# Designing a nanobody against a Thiothrix DUF1311 protein

The target is a DUF1311 domain-containing protein from Thiothrix.

Target sequence: MKKYFLLATSIFAFSGYAIAGTGLPCGEMAKSDSFQTDGEFSQCLTQTDQELNGSFQALKKKMKDRNVEADLKNMQLGWIKMRDAQCTVEAMTANLANGMENRAKTCKIRMTSERTAELDAIADM

Starting nanobody, numbered sequentially along the chain: QVQLQESGGGLVQAGGSLRLSCAASGSISNIYYMGWYRQAPGKLRELVAAIDNGGDIEYADSVKGRFTISRDNAKNTVYLQMNSLKAEDTAVYYCNAGVFLPGGINFYWGQGTQVTVSS

Backbone model:
Amino acid sequence: MKKYFLLATSIFAFSGYAIAGTGLPCGEMAKSDSFQTDGEFSQCLTQTDQELNGSFQALKKKMKDRNVEADLKNMQLGWIKMRDAQCTVEAMTANLANGMENRAKTCKIRMTSERTAELDAIADM
Amino acid sequence: QVQLQESGGGLVQAGGSLRLSCAASGSISNIYYMGWYRQAPGKLRELVAAIDNGGDIEYADSVKGRFTISRDNAKNTVYLQMNSLKAEDTAVYYCNAGVFLPGGINFYWGQGTQVTVSS
Repeated sequence: MKKYFLLATSIFAFSGYAIAGTGLPCGEMAKSDSFQTDGEFSQCLTQTDQELNGSFQALKKKMKDRNVEADLKNMQLGWIKMRDAQCTVEAMTANLANGMENRAKTCKIRMTSERTAELDAIADM
Repeated sequence: QVQLQESGGGLVQAGGSLRLSCAASGSISNIYYMGWYRQAPGKLRELVAAIDNGGDIEYADSVKGRFTISRDNAKNTVYLQMNSLKAEDTAVYYCNAGVFLPGGINFYWGQGTQVTVSS
């Protein structure tokens, strides 16, 4: 008897990782600073935002009757505020204008991808 | 929201000059910098020149000595004086601004103005 579980690969096709033009997931592109086009930035900003929102909604659903709705809201709003402040700080490490926007976008893609994994881990506890 | 409106592009012979203008409007009280990028067909967009709210200026190496960025704070307008134009300066020129808003720095782009340098 031969058992193949295709479960881990197919069902998690929503692995949540957008693929940039290089074939790397958006989080990997951000960590390696491999973005080269505005299209890659835009695609990955949109995709990582969508993945984050999806993971947060899944966590909210799992925790629905656990009396933590306010804590979930505060947790996520606080994280968004911290991300945007940190990405401003990272943007300001660039020389005037040159690379500043790309550093802000790279930071947002990286931090959003990492947060999605963190929310998924909480949901799996 | 910030709107950026470019003007002054066109066709010019090599060795000639053009002056680009970009006027900012909307939520403009916290503009950190204004500047110019350009993109030629098949190439990545590159910084040309920028000026910040403290008057610090950055130029691309390829335009130093030929281009001058300046600002009129009363009009929230930035200018790019382009002298000694070369065929390789042919591109769409985009106005760009970094603006501090609640939640951090945001970036805005104009629609672009074509500059064509004929040889």

All structures and effects described here are computed, from predicted complexes assessed at their interface, and none is measured.

## CDR1 and CDR3 around the target's methionines

What happens when the starting nanobody, the first template, takes phenylalanine in place of Tyr33, valine in place of Phe100 and isoleucine in place of Phe107? Predicted affinity decreases sharply. In the template, Tyr33 lies against target Leu96, Ala97 and Met100, Phe100 against target Met92, and Phe107 against target Met100, Glu101 and Ala104. The variant cannot be placed reliably. Smaller side chains may cover this largely nonpolar surface poorly, but no single change can be blamed.

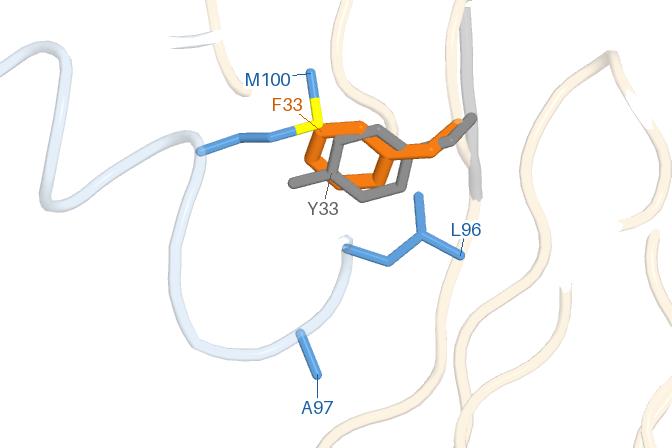
Phenylalanine (orange) in place of Tyr33 (gray), with target Leu96, Ala97 and Met100 (blue). Here and below, any dashes link polar atoms that lie close in one sampled model; the text counts only contacts that most of the models share.

What about tyrosine in place of the binder's Phe100? This is predicted to weaken binding. Phenylalanine rests on target Met92, whereas tyrosine only grazes that residue and target Thr88. The added hydroxyl may keep the ring from settling on the methionine.

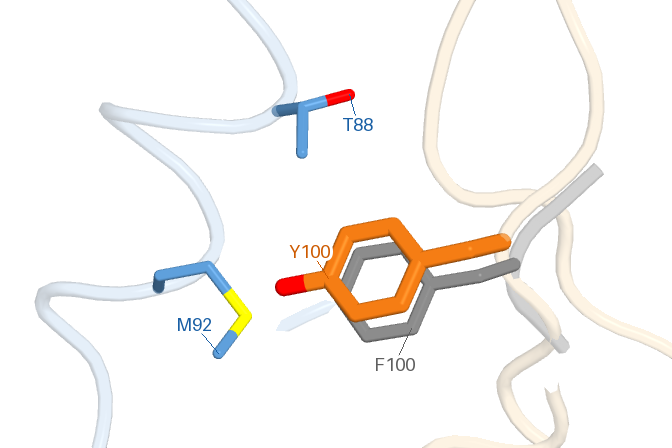
Tyrosine in place of Phe100, with target Thr88 and Met92.

How does CDR3 respond to arginine in place of Asn96, methionine in place of Phe100 and aspartate in place of Ile105? The variant is predicted to bind far more weakly. Originally, Asn96 brushes target Glu101, Phe100 covers target Met92, and Ile105 presses on target Thr88 while hydrogen-bonding to it through the binder's backbone. No dependable arrangement emerges afterward, perhaps partly because a charge replaces a nonpolar contact.

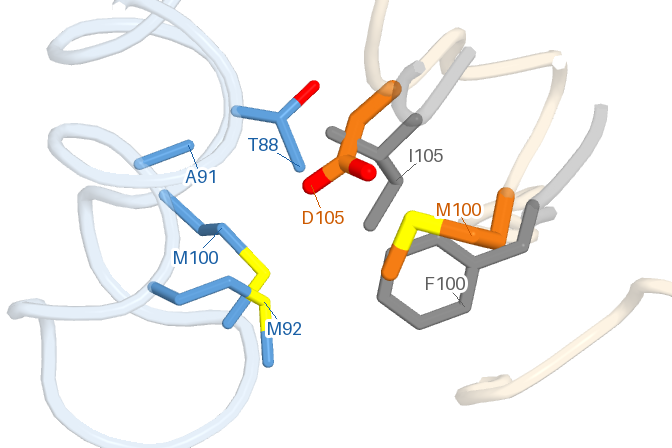
Aspartate in place of Ile105 and methionine in place of Phe100, overlaid on the template's pose, with target Thr88, Ala91, Met92 and Met100.

What does aspartate in place of Tyr33 do in CDR1? It is predicted to impair binding severely. The tyrosine meets target Leu96, Ala97 and Met100, and without it the nanobody's position becomes uncertain. A short, charged side chain probably suits these nonpolar neighbors badly.

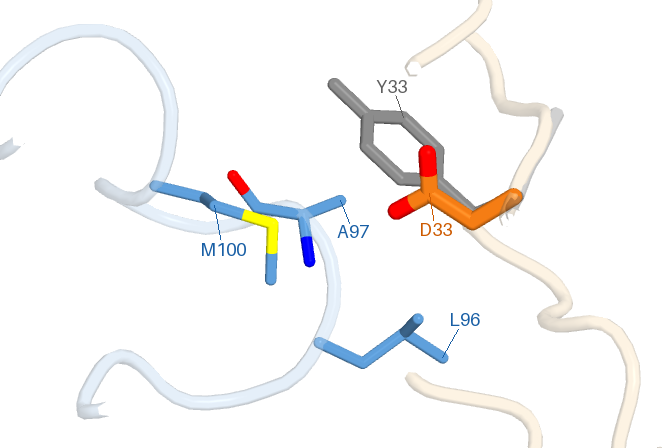
Aspartate in place of Tyr33, overlaid on the template's pose, with target Leu96, Ala97 and Met100.

## CDR3 beside target Thr88

What follows from alanine in place of the binder's Gly103? Predicted affinity is essentially unchanged, and the template keeps glycine. Glycine skims target Asp84 and Thr88, and alanine only the former. Binder Phe107 also loses its contact with target Ala104, at no evident net cost.

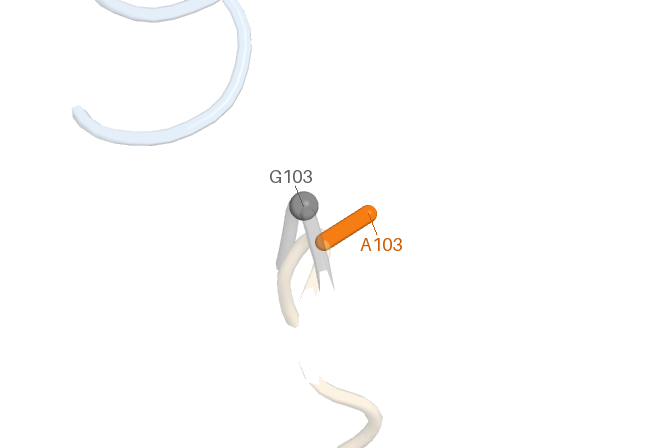
Alanine in place of Gly103, with no target residue near enough to draw.

And valine in place of the binder's Ile105? Predicted affinity decreases steeply. Isoleucine provides packing and a backbone hydrogen bond at target Thr88, while the valine variant yields no trustworthy complex. Valine is just one carbon smaller, which suggests that the fit depends on size and shape as well as hydrophobicity.

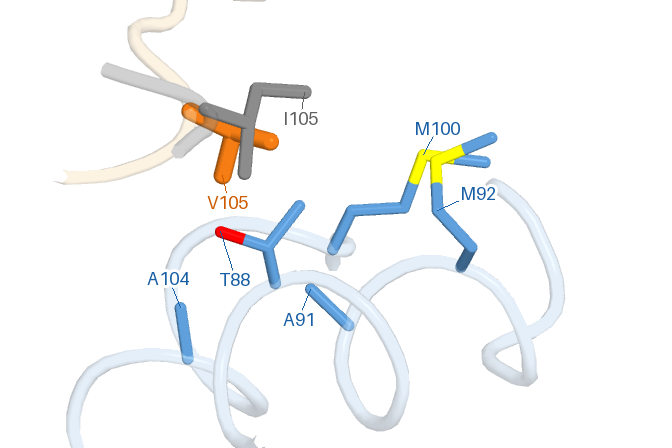
Valine in place of Ile105, with target Thr88, Ala91, Met92, Met100 and Ala104.

## CDR2, CDR3 and their target neighbors

What if the binder takes serine in place of Asp52, lysine in place of Ile57 and arginine in place of Pro102? This step is predicted to strengthen binding, and it becomes the template. Ser52 touches target Leu96 more lightly than aspartate does, position 57 still only brushes it, and position 102 has no lasting contact either way.

The gains appear nearby. Binder Glu58 now hydrogen-bonds to the backbone of target Ala97 and Asn98, and binder Tyr32 takes over from Tyr33 against target Leu96. Removing a charge beside that leucine may help CDR2 settle, but the changes cannot be credited separately.

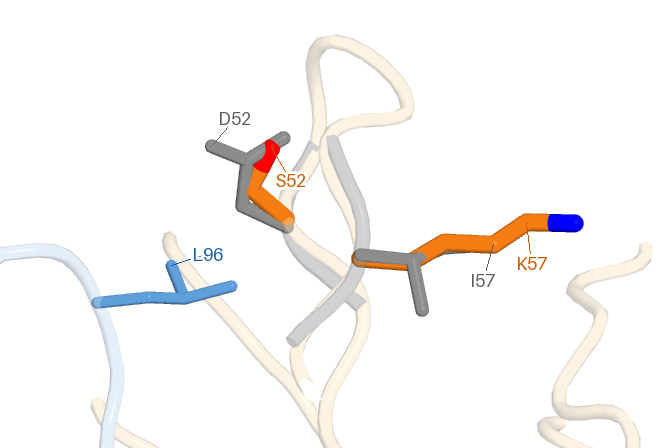
Serine in place of Asp52 and lysine in place of Ile57, with target Leu96.

How does this template fare with tyrosine in place of Ile51, isoleucine in place of Lys57 and serine in place of Ile105? It is predicted to bind much more weakly, and its placement is unreliable. Beforehand, Ile51 has no stable target contact and Lys57 just reaches target Leu96. Losing Ile105 from its seat on target Thr88 is the likeliest cause, given the valine result, though this step does not isolate it.

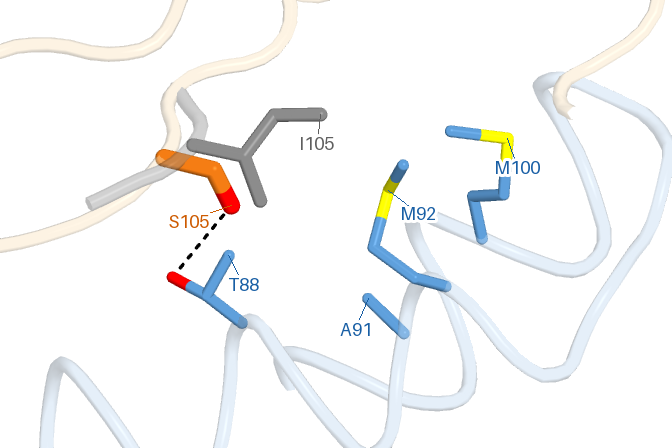
Serine in place of Ile105, with target Thr88, Ala91, Met92 and Met100.

What comes of isoleucine in place of the binder's Gly104? Predicted affinity increases, and the change joins the template. Glycine hardly reaches target Thr88, whereas isoleucine lies against Asp84 and Ala85 on the target helix. Its branched hydrocarbon side chain appears to cover surface that glycine leaves open.

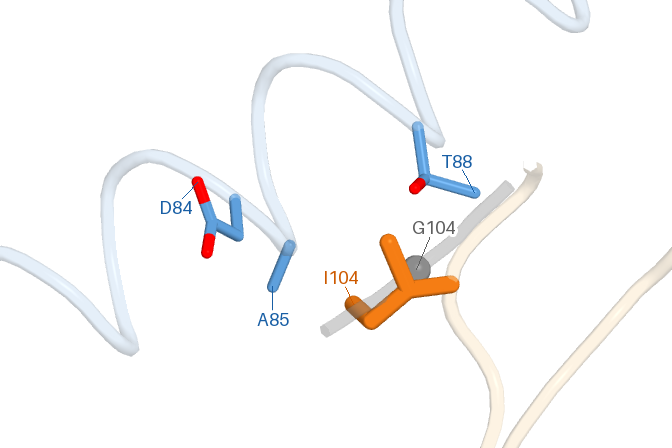
Isoleucine in place of Gly104, with target Asp84, Ala85 and Thr88.

What about threonine in place of that new Ile104? It is predicted to impair binding, so isoleucine stays. Threonine still sits against target Asp84 and adds hydrogen bonds to its backbone and to target Thr88, while binder Phe107 regains target Ala104. However, packing against target Ala85 disappears, as does the contact that binder Ser52 makes with target Leu96 in this template. Nonpolar coverage seems to be worth more here than hydrogen bonds, which must compete with water.

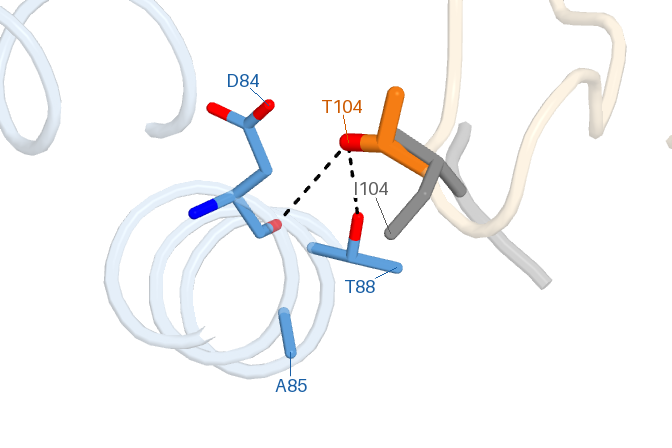
Threonine in place of Ile104, with target Asp84, Ala85 and Thr88.

What does alanine in place of Val99 do in CDR3? Predicted binding stays about level, and valine is retained. Neither side chain engages the target consistently, so the trimming apparently costs the interface little.

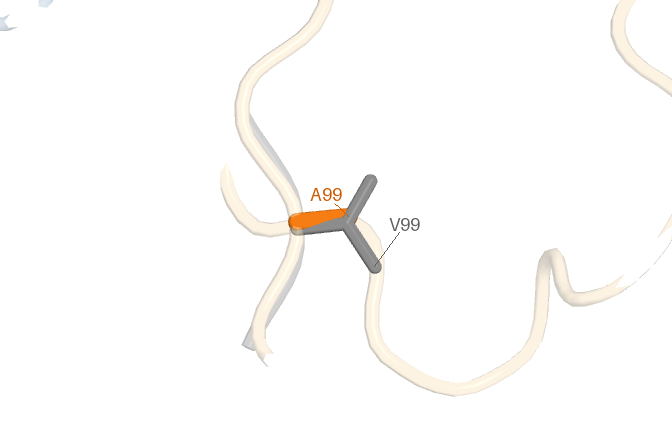
Alanine in place of Val99, with no target residue near enough to draw.

How does tyrosine in place of the binder's Ile51 behave alone? Predicted affinity hardly moves, and the template stands. Isoleucine grazes target Leu96 in this template, while tyrosine makes no persistent contact. This suggests that the tyrosine is not the main problem in the earlier combined step.

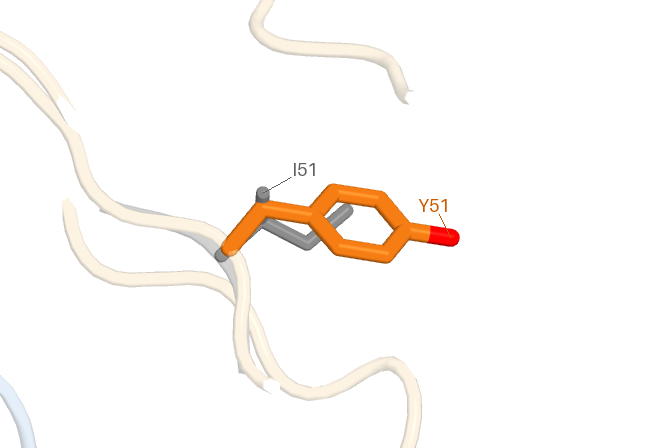
Tyrosine in place of Ile51, with no target residue close enough to show.

## The CDR loops across the site

What if the binder carries glutamine in place of Asp56, asparagine in place of Gly103 and tyrosine in place of Phe107? Together they are predicted to weaken binding greatly. In the template, Asp56 skims target Leu96, Gly103 skims target Thr88, and Phe107 rests on target Met100 and Glu101. The variant has no convincing bound position, so contacts cannot show which change is responsible.

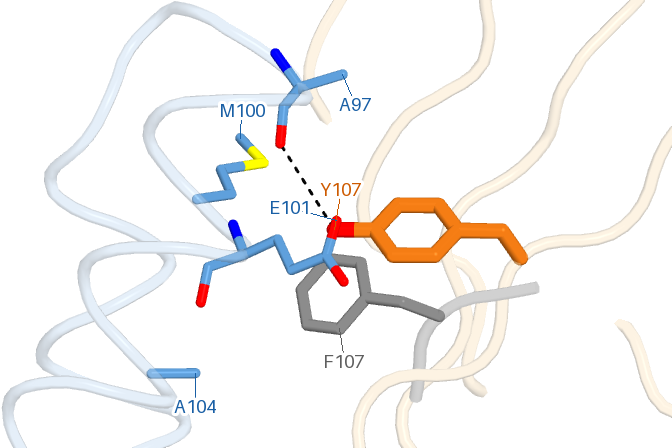
Tyrosine in place of Phe107, with target Ala97, Met100, Glu101 and Ala104.

How does CDR3 take threonine in place of Ile104, glutamine in place of Ile105 and lysine in place of Phe107? Predicted affinity decreases drastically, and no reliable complex is found. The replaced side chains together cover target Asp84, Ala85, Thr88, Met100 and Glu101. Making them all polar or charged probably removes much of the loop's hydrophobic grip.

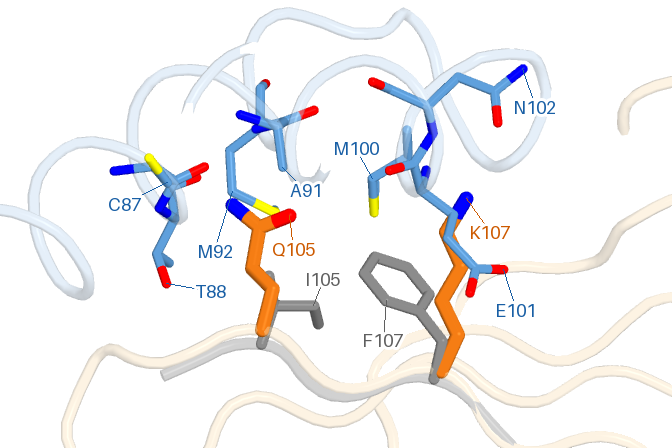
Glutamine in place of Ile105 and lysine in place of Phe107, overlaid on the template's pose, with target residues including Thr88, Met92, Met100 and Glu101.

What happens with proline in place of the binder's Gly103? The nanobody is predicted to bind far more weakly. A glancing contact with target Thr88 becomes a hydrogen bond from the binder's backbone, so the contacts do not explain the loss. Since alanine is tolerated on the starting template, proline's rigid ring may be straining the loop.

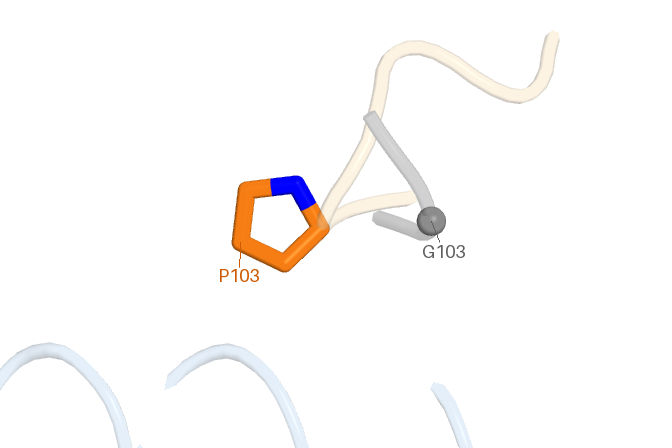
Proline in place of Gly103, with no target residue near enough to draw.

And lysine in place of Tyr32, glycine in place of Phe100 and proline in place of Phe107 in the binder? This step is predicted to impair binding heavily. Lys32 keeps target Met92 but loses Leu96 and Met100, Gly100 has no steady partner, and Pro107 keeps only target Glu101.

The nanobody also shifts. Its Tyr33, Arg102 and Ile105 gain contacts with target Glu101, Lys108 and Ala91, respectively, while its Tyr37, Leu47 and Ser52 lose theirs with target Ala97, Asn98 and Leu96. The lost aromatic rings may jointly hold the original orientation.

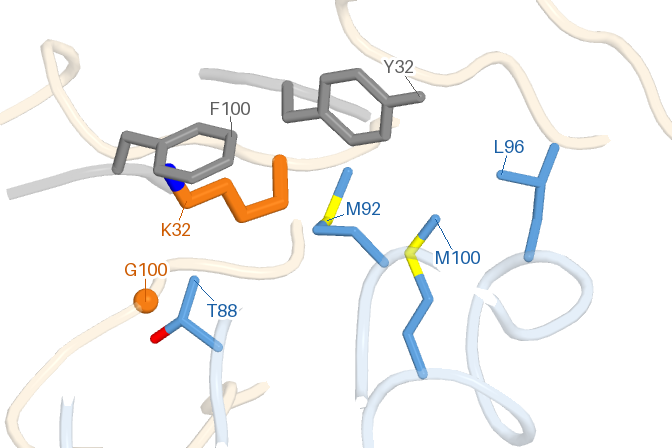
Lysine in place of Tyr32 and glycine in place of Phe100, with target Thr88, Met92, Leu96 and Met100.

What does arginine in place of the binder's Ile51 do? Predicted affinity is much the same, and the change is not kept. The faint contact with target Leu96 disappears, along with binder Ser52's packing there. Like tyrosine, arginine finds no stable target partner, suggesting that this position contributes little directly.

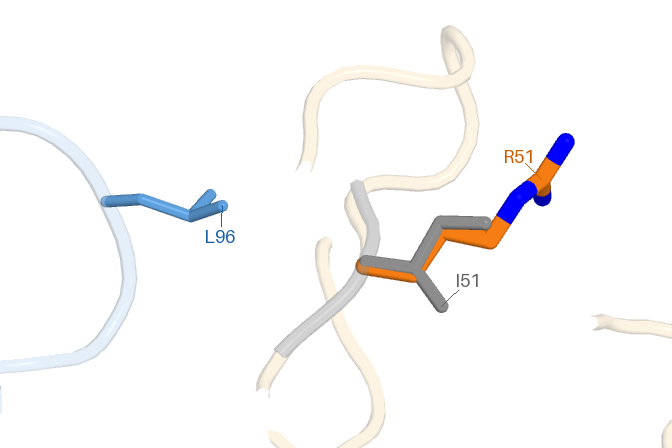
Arginine in place of Ile51, with target Leu96.

## The whole interface

The best design carries serine in place of Asp52, lysine in place of Ile57, arginine in place of Pro102 and isoleucine in place of Gly104. It is predicted to bind far more tightly than the starting nanobody, with a confidently modelled interface.

Its sequence: QVQLQESGGGLVQAGGSLRLSCAASGSISNIYYMGWYRQAPGKLRELVAAISNGGDKEYADSVKGRFTISRDNAKNTVYLQMNSLKAEDTAVYYCNAGVFLRGIINFYWGQGTQVTVSS

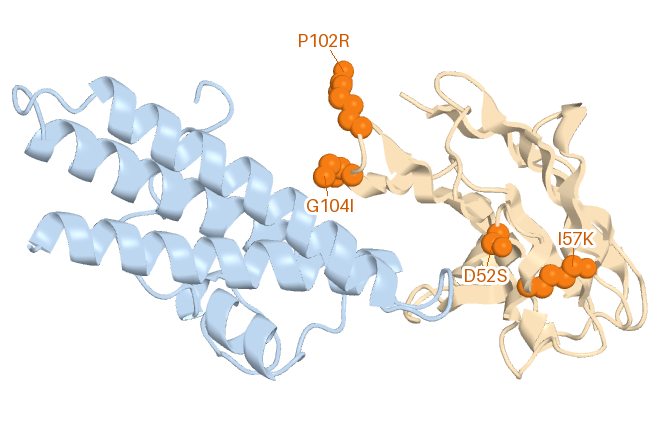
The final complex, with the target pale blue, the binder pale orange and the changed side chains as orange spheres.

What does this target want from a binder? The predictions favor well-fitted nonpolar side chains in CDR3: Ile104 against target Asp84 and Ala85, Ile105 against target Thr88, Phe100 against target Met92, and probably Phe107 against target Met100 and Glu101. Binder Tyr32 and Tyr33 extend this cover, although Tyr32 and Phe107 are changed only in combinations. The target loop from Leu96 to Asn98 takes packing from binder Leu47, Ala50 and Ser52, and offers its backbone for hydrogen bonds with binder Tyr37 and Glu58. Binder Trp109 hydrogen-bonds to target Glu101.

Binder positions 51 and 99 tolerate the single changes tried. The predictions disfavor aspartate at binder position 33, tyrosine at 100, proline at 103, threonine at 104, and even a small shortening of Ile105.